Target: RNA-binding protein from Gammaproteobacteria (the sequence may be one domain of it): MSLSTKQKTHLRSLCHHLNPVVIVGDAGITPGVLAEITAAIAYHELVKIRLPAGDHTARRQLIDQVCTETDAVLVQTIGRTATFYRRGKKPRIVLPA

Starting binder, the first template: MSKKEKEKREREIMRRIHEEALKALKEKAGEEIAKKFSSIPYEKLTPEEFIQHLLAFMKDLPPESGEAYDIVARYAVEYDREINQ

Backbone model:
Amino acid sequence: MSLSTKQKTHLRSLCHHLNPVVIVGDAGITPGVLAEITAAIAYHELVKIRLPAGDHTARRQLIDQVCTETDAVLVQTIGRTATFYRRGKKPRIVLPA
Amino acid sequence: MSKKEKEKREREIMRRIHEEALKALKEKAGEEIAKKFSSIPYEKLTPEEFIQHLLAFMKDLPPESGEAYDIVARYAVEYDREINQ
């Protein structure tokens, strides 16, 4: 799934209302953590998660793994948080054309 | 794909994922855990509800049931990938 710049901008405007719903620990993306992220994305469409401490490369690898495993798009990173979006079958978030 | 064909595909995915997870639990986690898993009423659930029930089952597992936890987690992720293809 790909999003236009306009659509990403809209989603980013929504991110400041979000709190992390999944906390990724030092063990990284374990099967259980991935299942929690997957279920959260399926339910909320727009999901913020908190990543563990580490350098930029380590965080980017975890972000890429989430995107690959869930087919979600990265919307925003701020500090140790990342927000992901995946359109549901009955979308609750309206995206601009 | 028609709405009816899409619903049939989704029901088949749910049935198959439930069956495969149940088989794996019987083989590696034991009949008691497998029996509890078999009570998930997947035939009455929407595709969106099914993944939430899988997650709830994982959360209700006792701490010593790590293999069962991992099995259901892997099938939950597989389910999500198939249902969203």

All structures and binding effects described here were calculated; none was measured in a laboratory.

## Mutant 1: M58N + A73P + R74Y

This mutant changed one residue in the binder's helix 3 and two neighbors in helix 4. It was predicted to impair binding severely, so the starting design remained the template. In the template, Met58 packed against the target's Ala35, while Ala73 and Arg74 both lay against the target's Pro31. With the three substitutions together, the model could not place the binder reliably, so no new contacts can be described. A likely contributor is proline at position 73, since proline disrupts the regular hydrogen bonding of a helix. The other two substitutions may have mattered as well, and this mutant cannot separate them.

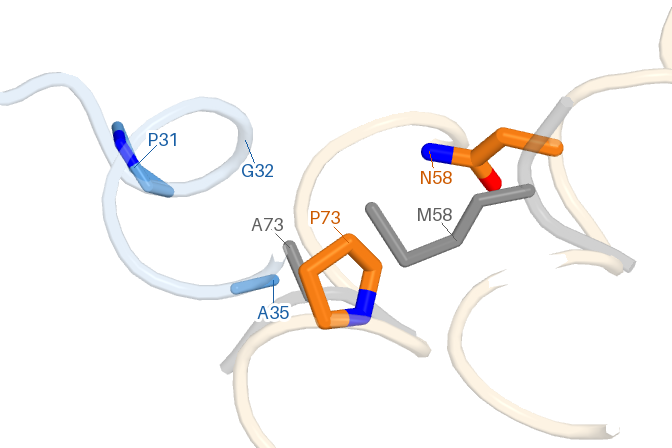
A73P and M58N near the target's Pro31, Gly32 and Ala35, with the old side chains gray, the new ones orange and the target's residues blue; the mutant is laid onto the template's pose. The close-ups each come from a single predicted structure, whose polar contacts are dashed; some don't hold up in repeat predictions, and the text doesn't count them.

## Mutant 2: Q52E + I71E + E82L

One substitution fell in helix 3 and two in helix 4. Predicted binding was plainly stronger, and all three substitutions were carried into the new template. The contacts do not explain why. Gln52 had used its side chain to hydrogen-bond to the backbone of the target's Ala39 and had packed on the target's Tyr43; Glu52 only grazed both. Positions 71 and 82 had no steady contact with the target before or after. Elsewhere, the binder's Leu55 gained packing on the target's Ala35, Asp70 gained packing on Pro31, and Lys6 no longer sat near the like-charged Lys89 of the target. The gain belongs to the set, not to Glu52 in particular.

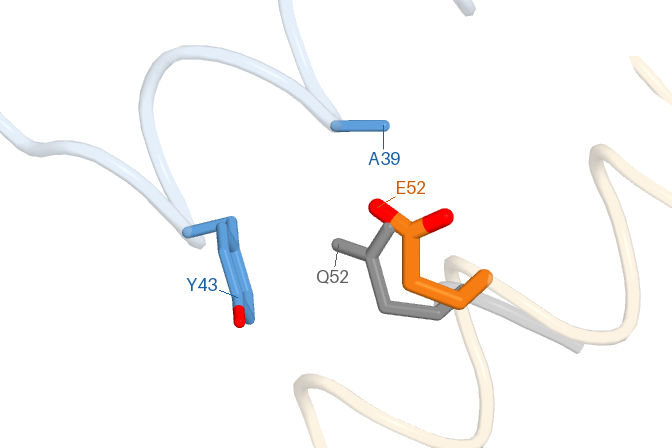
Q52E beside the target's Ala39 and Tyr43.

## Mutant 3: P47S + E52D + D80R

Here two helix 3 positions and one helix 4 position changed. Predicted binding was far weaker, and the template was kept. Pro47 had made only slight contact with the target's Lys89, and Glu52 had been similarly peripheral to Ala39 and Tyr43. Asp80 had been much more engaged, packing on the target's Thr38 and forming a salt bridge with its Arg86. The mutant gave no trustworthy binding pose. The most plausible reason is the charge reversal at position 80, which would set a positive arginine near the target's positive Arg86.

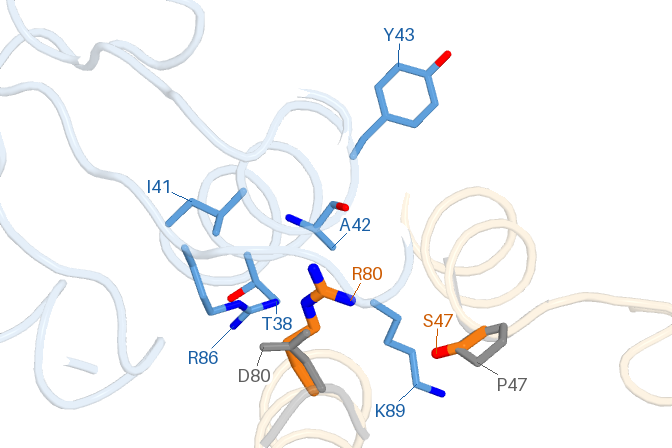
D80R and P47S near the target's Thr38, Ile41, Ala42, Tyr43, Arg86 and Lys89, with the mutant laid onto the template's pose.

## Mutant 4: E10V + K59R + V77M

These substitutions were spread over helices 1, 3 and 4. The mutant was predicted to bind much less well, leaving the template unchanged. Glu10 had packed on the target's Lys89 and paired with it in a salt bridge. Lys59 had formed another salt bridge, with the target's Glu36, and Val77 had packed on Leu34 and Ala35. No dependable pose emerged for the mutant. K59R kept a positive charge and V77M kept a hydrophobic side chain, whereas E10V removed the negative charge facing Lys89. That loss is a reasonable suspect, though not an isolated cause.

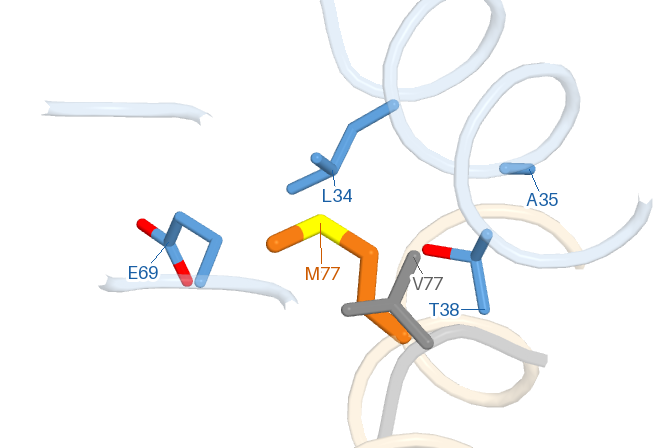
V77M near the target's Leu34, Ala35, Thr38 and Glu69, with the mutant laid onto the template's pose.

## Mutant 5: P47E + Y69S + D80G

Position 47 lies in helix 3, and positions 69 and 80 in helix 4. Together, the substitutions were predicted to impair binding strongly, and none was retained. Tyr69 had packed on the target's Gly32, and Asp80 had combined packing on Thr38 with a salt bridge to Arg86. Pro47 was again only a marginal neighbor of Lys89. The model lost confidence in where the mutant would sit. As an inference, Ser69 and Gly80 offered too little side chain to replace what Tyr69 and Asp80 had supplied.

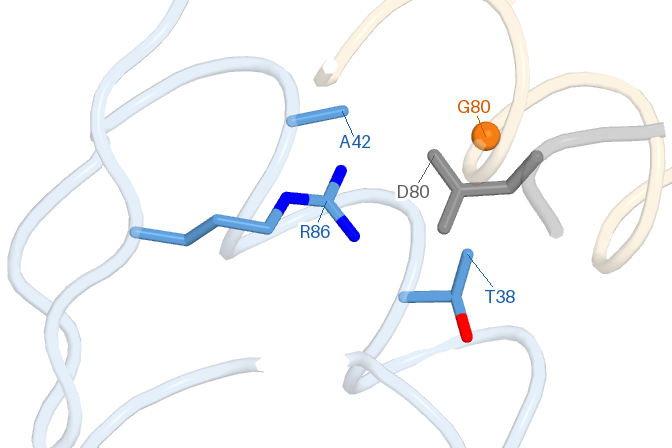
D80G near the target's Thr38, Ala42 and Arg86, with the mutant laid onto the template's pose.

## Mutant 6: E10Q + P47M + N84H

This set touched helix 1, helix 3 and the end of helix 4. Predicted binding fell sharply, so the same template went forward. Glu10 had held its salt bridge with the target's Lys89; Pro47 had brushed that same lysine, and Asn84 had made only light contact with Arg86. The mutant's position on the target could not be predicted with confidence. Glutamine is close to glutamate in size but neutral, so loss of the charge pairing at position 10 may have contributed. The changes at 47 and 84 remain possible causes too.

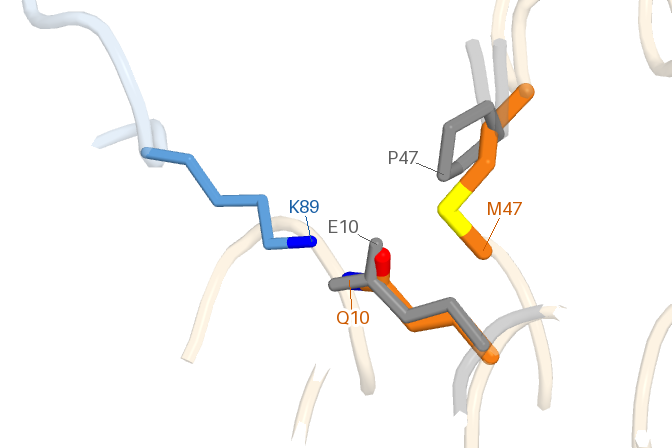
E10Q and P47M near the target's Lys89, with the mutant laid onto the template's pose.

## Mutant 7: E52Q + A76I + Y79L

One helix 3 residue and two helix 4 residues were replaced. The mutant was predicted to improve binding plainly, and it became the template with all three substitutions. Glu52 had barely met the target; Gln52 restored the side-chain hydrogen bond to the backbone of Ala39 and the packing on Tyr43. Ala76 had only touched Thr38, while Ile76 packed on Ala35. Position 79 had no steady target contact in either form. Some packing was lost elsewhere: Leu55 and Val77 no longer packed on Ala35, nor Arg74 on Pro31. The new contacts at 52 and 76 are a plausible source of the gain, but their shares are unknown.

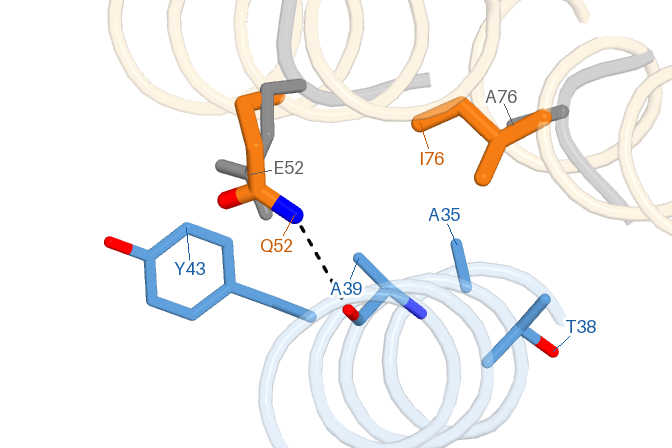
E52Q and A76I near the target's Ala35, Thr38, Ala39 and Tyr43.

## Mutant 8: I51V + A73G

Both substitutions trimmed a small amount of hydrophobic side chain, one in helix 3 and one in helix 4. Even so, predicted binding was much weaker, and the template stood. Ile51 had packed on the target's Ala39, a contact that Val51 reduced to a light touch. Ala73 had packed on Pro31; Gly73 only skimmed Pro31 and Ala35. The likely reason is lost hydrophobic contact at two places, although glycine can also loosen a helix. The pair was tested together, so neither change can be held solely responsible.

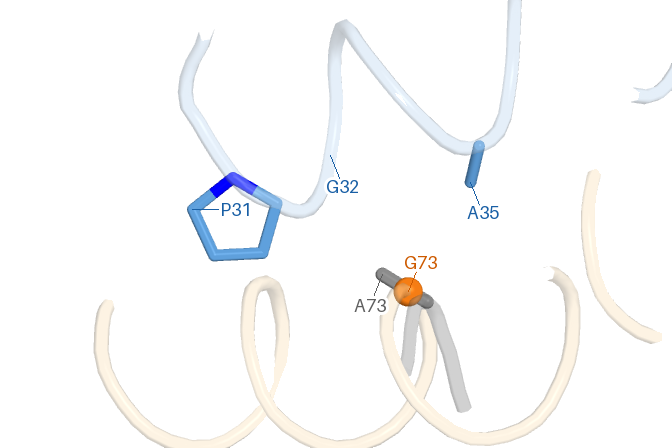
A73G near the target's Pro31, Gly32 and Ala35.

## Mutant 9: E48Y + V77P

Position 48 is in helix 3 and position 77 in helix 4. This mutant was predicted to bind far less well and was not carried forward. Glu48 had lightly touched the target's Ala42, and Tyr48 made no steady contact. Pro77 still packed on Leu34, as Val77 had, but losses appeared elsewhere: the Glu10 salt bridge with Lys89, Ile51 packing on Ala39 and Leu55 packing on Glu36. New hydrogen bonds from Tyr69 to Glu36 and from Asp70 to the backbone of Gly32, plus Ile76 packing on Thr38, did not compensate. A proline within helix 4 may have disturbed the binder's shape, which would fit losses far from position 77.

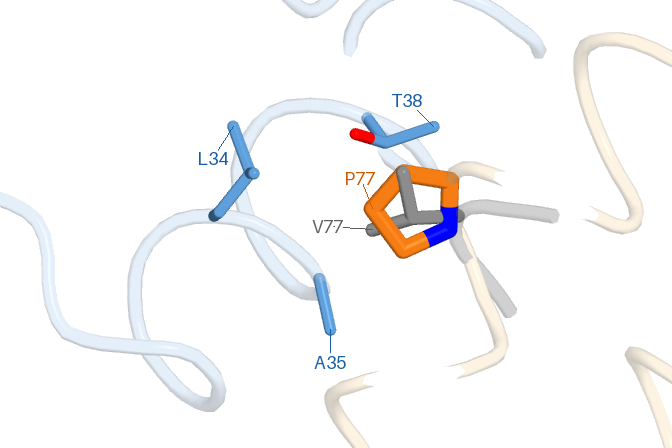
V77P near the target's Leu34, Ala35 and Thr38.

## Mutant 10: L55Q + A73P + N84F

This mutant combined one helix 3 substitution with two in helix 4. Predicted binding was severely reduced, and the template did not change. Leu55 had packed against the target's Glu36, Ala73 against Pro31, and Asn84 had made slight contact with Arg86 and Lys89. No pose could be assigned with confidence. Proline at 73 again offers a plausible explanation, because it is poorly suited to the interior of a helix. L55Q also swapped a hydrophobic side chain for a polar one, so the result does not single out A73P.

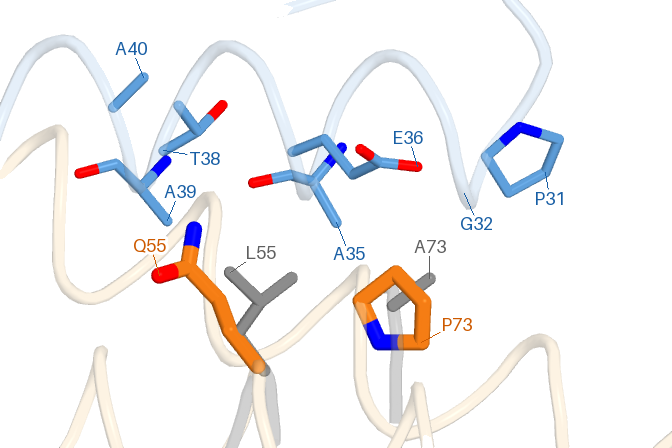
A73P and L55Q near the target's Pro31, Gly32, Ala35, Glu36, Thr38, Ala39 and Ala40, with the mutant laid onto the template's pose.

## Mutant 11: E10D + I83Q + N84S

The changes lay in helix 1 and near the end of helix 4. The mutant was predicted to bind far more weakly, so all three were dropped. Glu10 had formed its salt bridge with the target's Lys89, and Ile83 had hydrogen-bonded to Lys89 through its own backbone. Asn84 had been a light contact. The mutant adopted a different pose, in which none of the three positions kept steady contact with the target. Aspartate retains the negative charge but is shorter than glutamate, so reach may matter at position 10; the simultaneous changes leave that open.

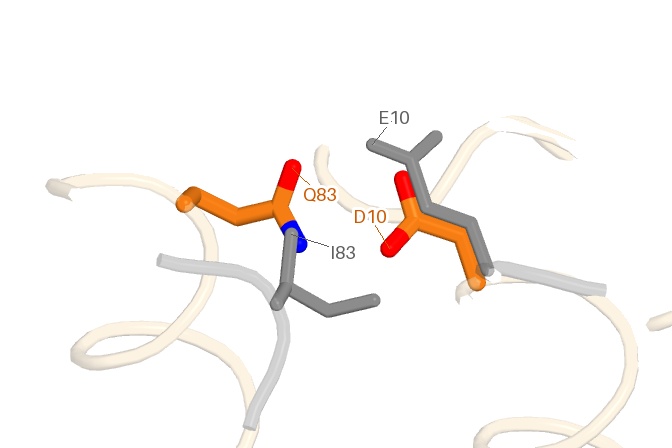
E10D and I83Q, with the old binder laid onto the new pose and no target residue close enough to be drawn.

## Mutant 12: K3H + D70Y

One substitution was near the start of helix 1, the other in helix 4. Predicted binding was much weaker, and the template was retained. Position 3 had no steady contact with the target in either version. Asp70 had packed on the target's Pro31, but in the mutant the whole binder shifted to a different pose and Tyr70 merely touched Ala39. The much larger aromatic side chain may not have fitted where Asp70 had been. That makes D70Y the more likely culprit, without proving that K3H was harmless.

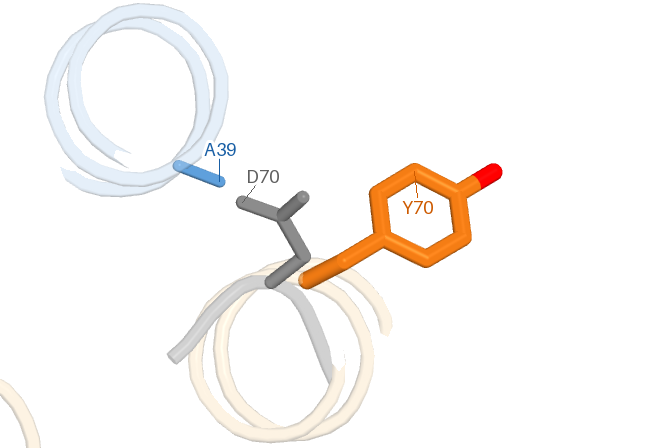
D70Y near the target's Ala39, with the old binder laid onto the new pose.

## Mutant 13: I51L + N84Y

This pair placed leucine in helix 3 and tyrosine near the end of helix 4. It was predicted to impair binding strongly, and the template remained in use. Ile51 had packed on the target's Ala39, while Asn84 had only light contact with Arg86 and Lys89. The model found no convincing placement for the mutant. Leucine is as hydrophobic as isoleucine but differently branched, so side-chain shape may count at position 51. The bulky aromatic at 84 is an equally live explanation.

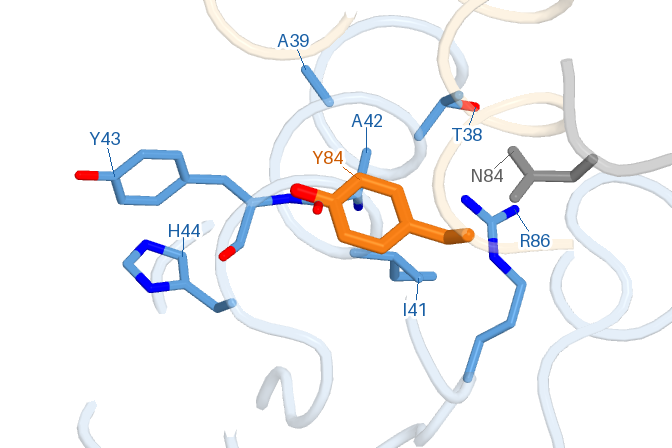
N84Y near the target's Thr38, Ala39, Ile41, Ala42, Tyr43, His44 and Arg86, with the mutant laid onto the template's pose.

## Mutant 14: Y69H + I76V + I83A

All three substitutions were in helix 4. Predicted binding dropped markedly, so the template kept Tyr69, Ile76 and Ile83. Val76 still packed on the target's Ala35, and Ala83 preserved the hydrogen bond to Lys89 because that bond comes from the binder's backbone. The visible local loss was at position 69, where tyrosine had packed on Gly32 and histidine only touched it. Lys59 also lost packing on Glu36, and Lys6 came near the like-charged Lys89. The smaller, more polar histidine may have weakened the contact with Gly32, but these changes seem modest beside the size of the predicted loss.

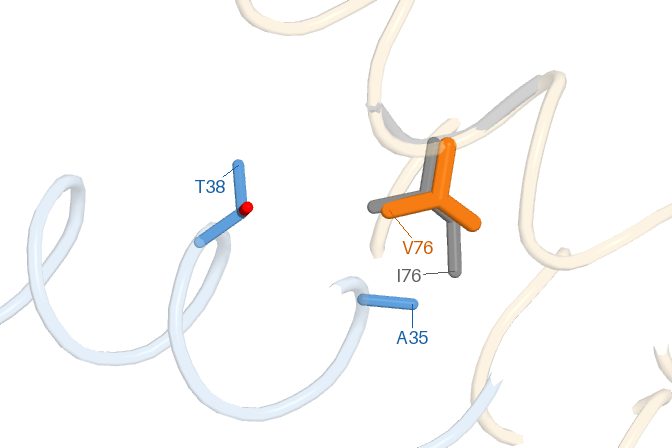
I76V near the target's Ala35 and Thr38.

## Mutant 15: R81K + N84K

Both substitutions were near the end of helix 4. Predicted binding was plainly stronger, and the two lysines entered the template. Arg81 had formed a salt bridge with the target's Glu69, and Lys81 kept it. Position 84 changed much more. Asn84 had only brushed Arg86 and Lys89, whereas the Lys84 side chain hydrogen-bonded to the backbone of Thr70, packed on Asp71 and Arg86, and formed a salt bridge with Asp71. The positive charge probably suited Asp71 well enough to outweigh its closeness to the like-charged Arg86.

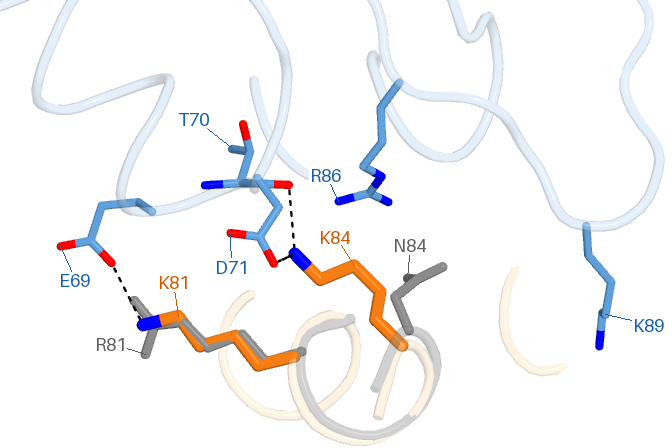
N84K and R81K near the target's Glu69, Thr70, Asp71, Arg86 and Lys89.

## Mutant 16: E10I + L55F + D70E

These substitutions reached helices 1, 3 and 4 at once. The mutant was predicted to bind far less well, and the template was unchanged. Before substitution, Glu10 had paired with the target's Lys89, Leu55 had packed on Glu36, and Asp70 had packed on Pro31. Afterward, the binder could not be positioned with confidence. E10I replaced a charged partner for Lys89 with a neutral hydrophobic side chain, which may have hurt. L55F added bulk and D70E added length, so several explanations remain.

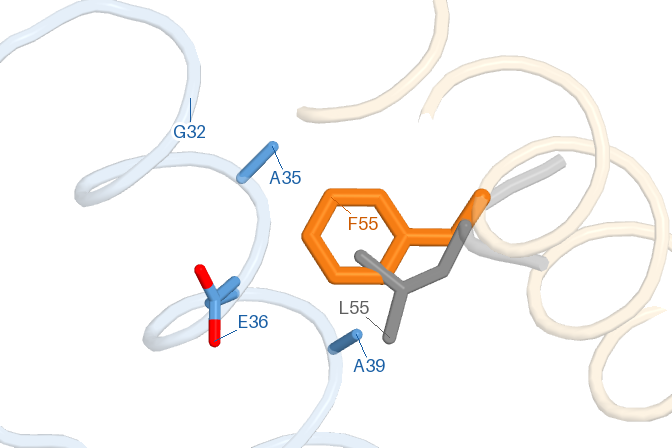
L55F near the target's Gly32, Ala35, Glu36 and Ala39, with the mutant laid onto the template's pose.

## Mutant 17: M58Y + K84N

One substitution altered helix 3, and the other returned position 84 to its earlier asparagine. Together they were predicted to weaken binding greatly, so Met58 and Lys84 stayed. Met58 had packed on the target's Gly32 and Ala35; Tyr58 only touched Gly32. Asn84 lost the hydrogen bond to Thr70 and the salt bridge with Asp71, keeping just a faint contact with Arg86. The Lys59 salt bridge with Glu36 and Tyr69 packing on Gly32 also disappeared. Losing the positive charge at 84 is a sensible partial explanation, with M58Y likely to share in the damage.

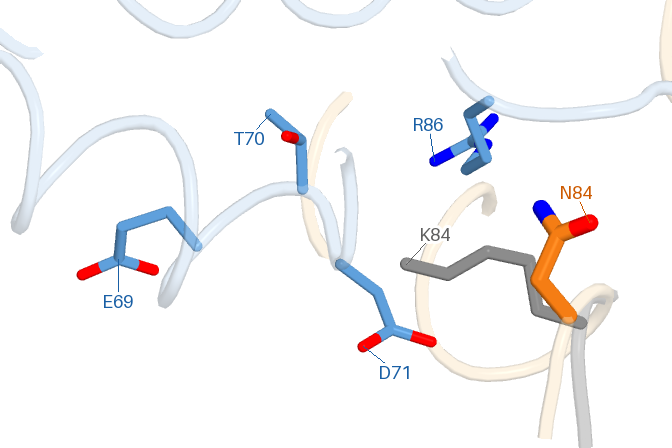
K84N near the target's Glu69, Thr70, Asp71 and Arg86.

## Mutant 18: I17A + K81R + K84N

This mutant reversed both helix 4 lysines and shortened a helix 1 side chain. Predicted binding was again far weaker, and the template was preserved. Position 17 made no steady target contact in either form. Arg81 did not recover the salt bridge with the target's Glu69, and Asn84 again lost the interactions with Thr70 and Asp71. Losing those polar contacts fits the weaker prediction. Yet Arg81 and Asn84 had belonged to an earlier template, so I17A may have added harm, even though the contacts do not show how.

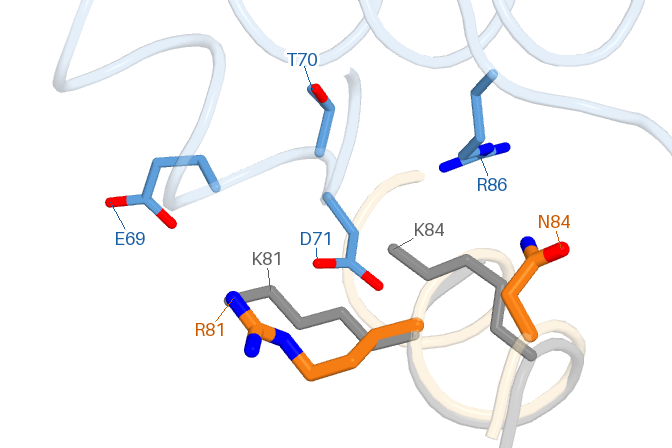
K84N and K81R near the target's Glu69, Thr70, Asp71 and Arg86.

## Mutant 19: Q52M + D80Q

The two substitutions were in helices 3 and 4. The mutant was predicted to impair binding heavily and was set aside. Gln52 had hydrogen-bonded through its side chain to the backbone of Ala39 and packed on Tyr43. Asp80 had packed on Thr38 and formed a salt bridge with Arg86. The mutant yielded no reliable pose. Methionine cannot make the hydrogen bond that Gln52 made, and neutral glutamine cannot form Asp80's salt bridge, so both changes plausibly contributed.

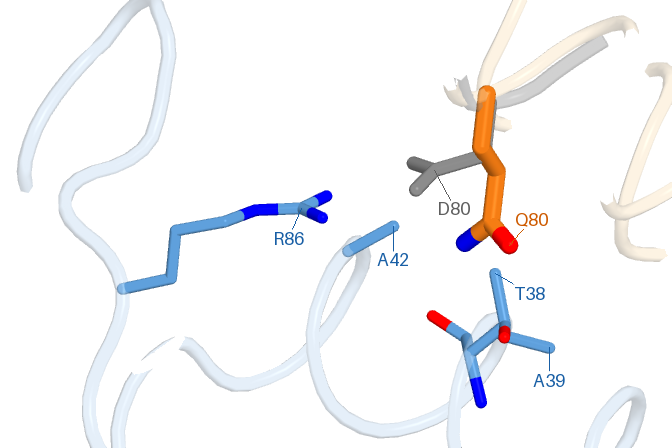
D80Q near the target's Thr38, Ala39, Ala42 and Arg86, with the mutant laid onto the template's pose.

## The final design

The best design was therefore the template set by R81K + N84K. Compared with the starting binder, it carried I71E, A76I, Y79L, R81K, E82L and N84K, with Gln52 back in its original form. Its predicted binding was far stronger than the start's, and its modelled interface was confident.

Final binder: MSKKEKEKREREIMRRIHEEALKALKEKAGEEIAKKFSSIPYEKLTPEEFIQHLLAFMKDLPPESGEAYDEVARYIVELDKLIKQ

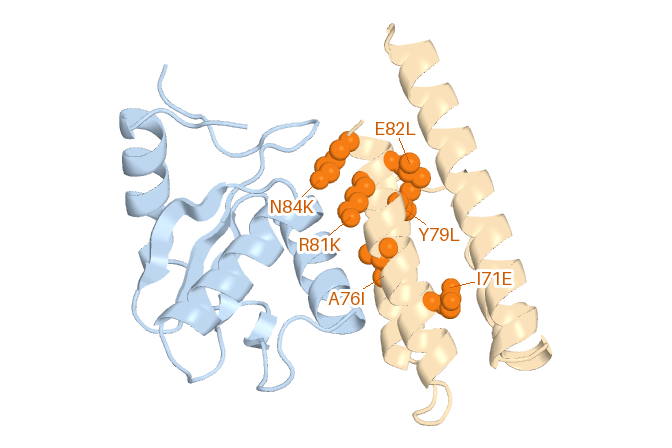
The whole final complex, with the target pale blue, the binder pale orange and the side chains that differ from the start shown as orange spheres.

## What this target wants from a binder

The predictions favor a two-helix face, built from helices 3 and 4, with one charged contact from helix 1.

Along the target's Pro31, Gly32, Leu34, Ala35 and Ala39, they favor fitted, mostly hydrophobic side chains: Ile51, Leu55, Met58, Tyr69, Ala73, Ile76 and Val77. Every mutant that altered one of these after it was in place fared worse, including some with conservative changes. Because other substitutions were always present, the need for each exact side chain remains uncertain. Proline at 73 or 77 is best avoided, as is glycine at 73.

Around this patch, charge should complement the target. Glu10 faces Lys89, Lys59 faces Glu36, Asp80 faces Arg86, Lys81 faces Glu69 and Lys84 faces Asp71. Replacements at 10 and 80 always accompanied weaker predicted binding, even when aspartate kept the charge at 10. At 84, lysine was in the improved design, while histidine, phenylalanine, serine, tyrosine and a return to asparagine all appeared in weaker mutants.

Gln52 suits the backbone of Ala39 and Tyr43, but glutamate there was tolerated within an improved set, so its hydrogen bond is helpful rather than clearly essential. Asp70 beside Pro31 is also worth keeping, since tyrosine and glutamate both appeared in weaker mutants.

Finally, I71E, Y79L and E82L came with improvements without steadily touching the target. Their individual value is unknown, a reminder that contacts alone do not account for every prediction.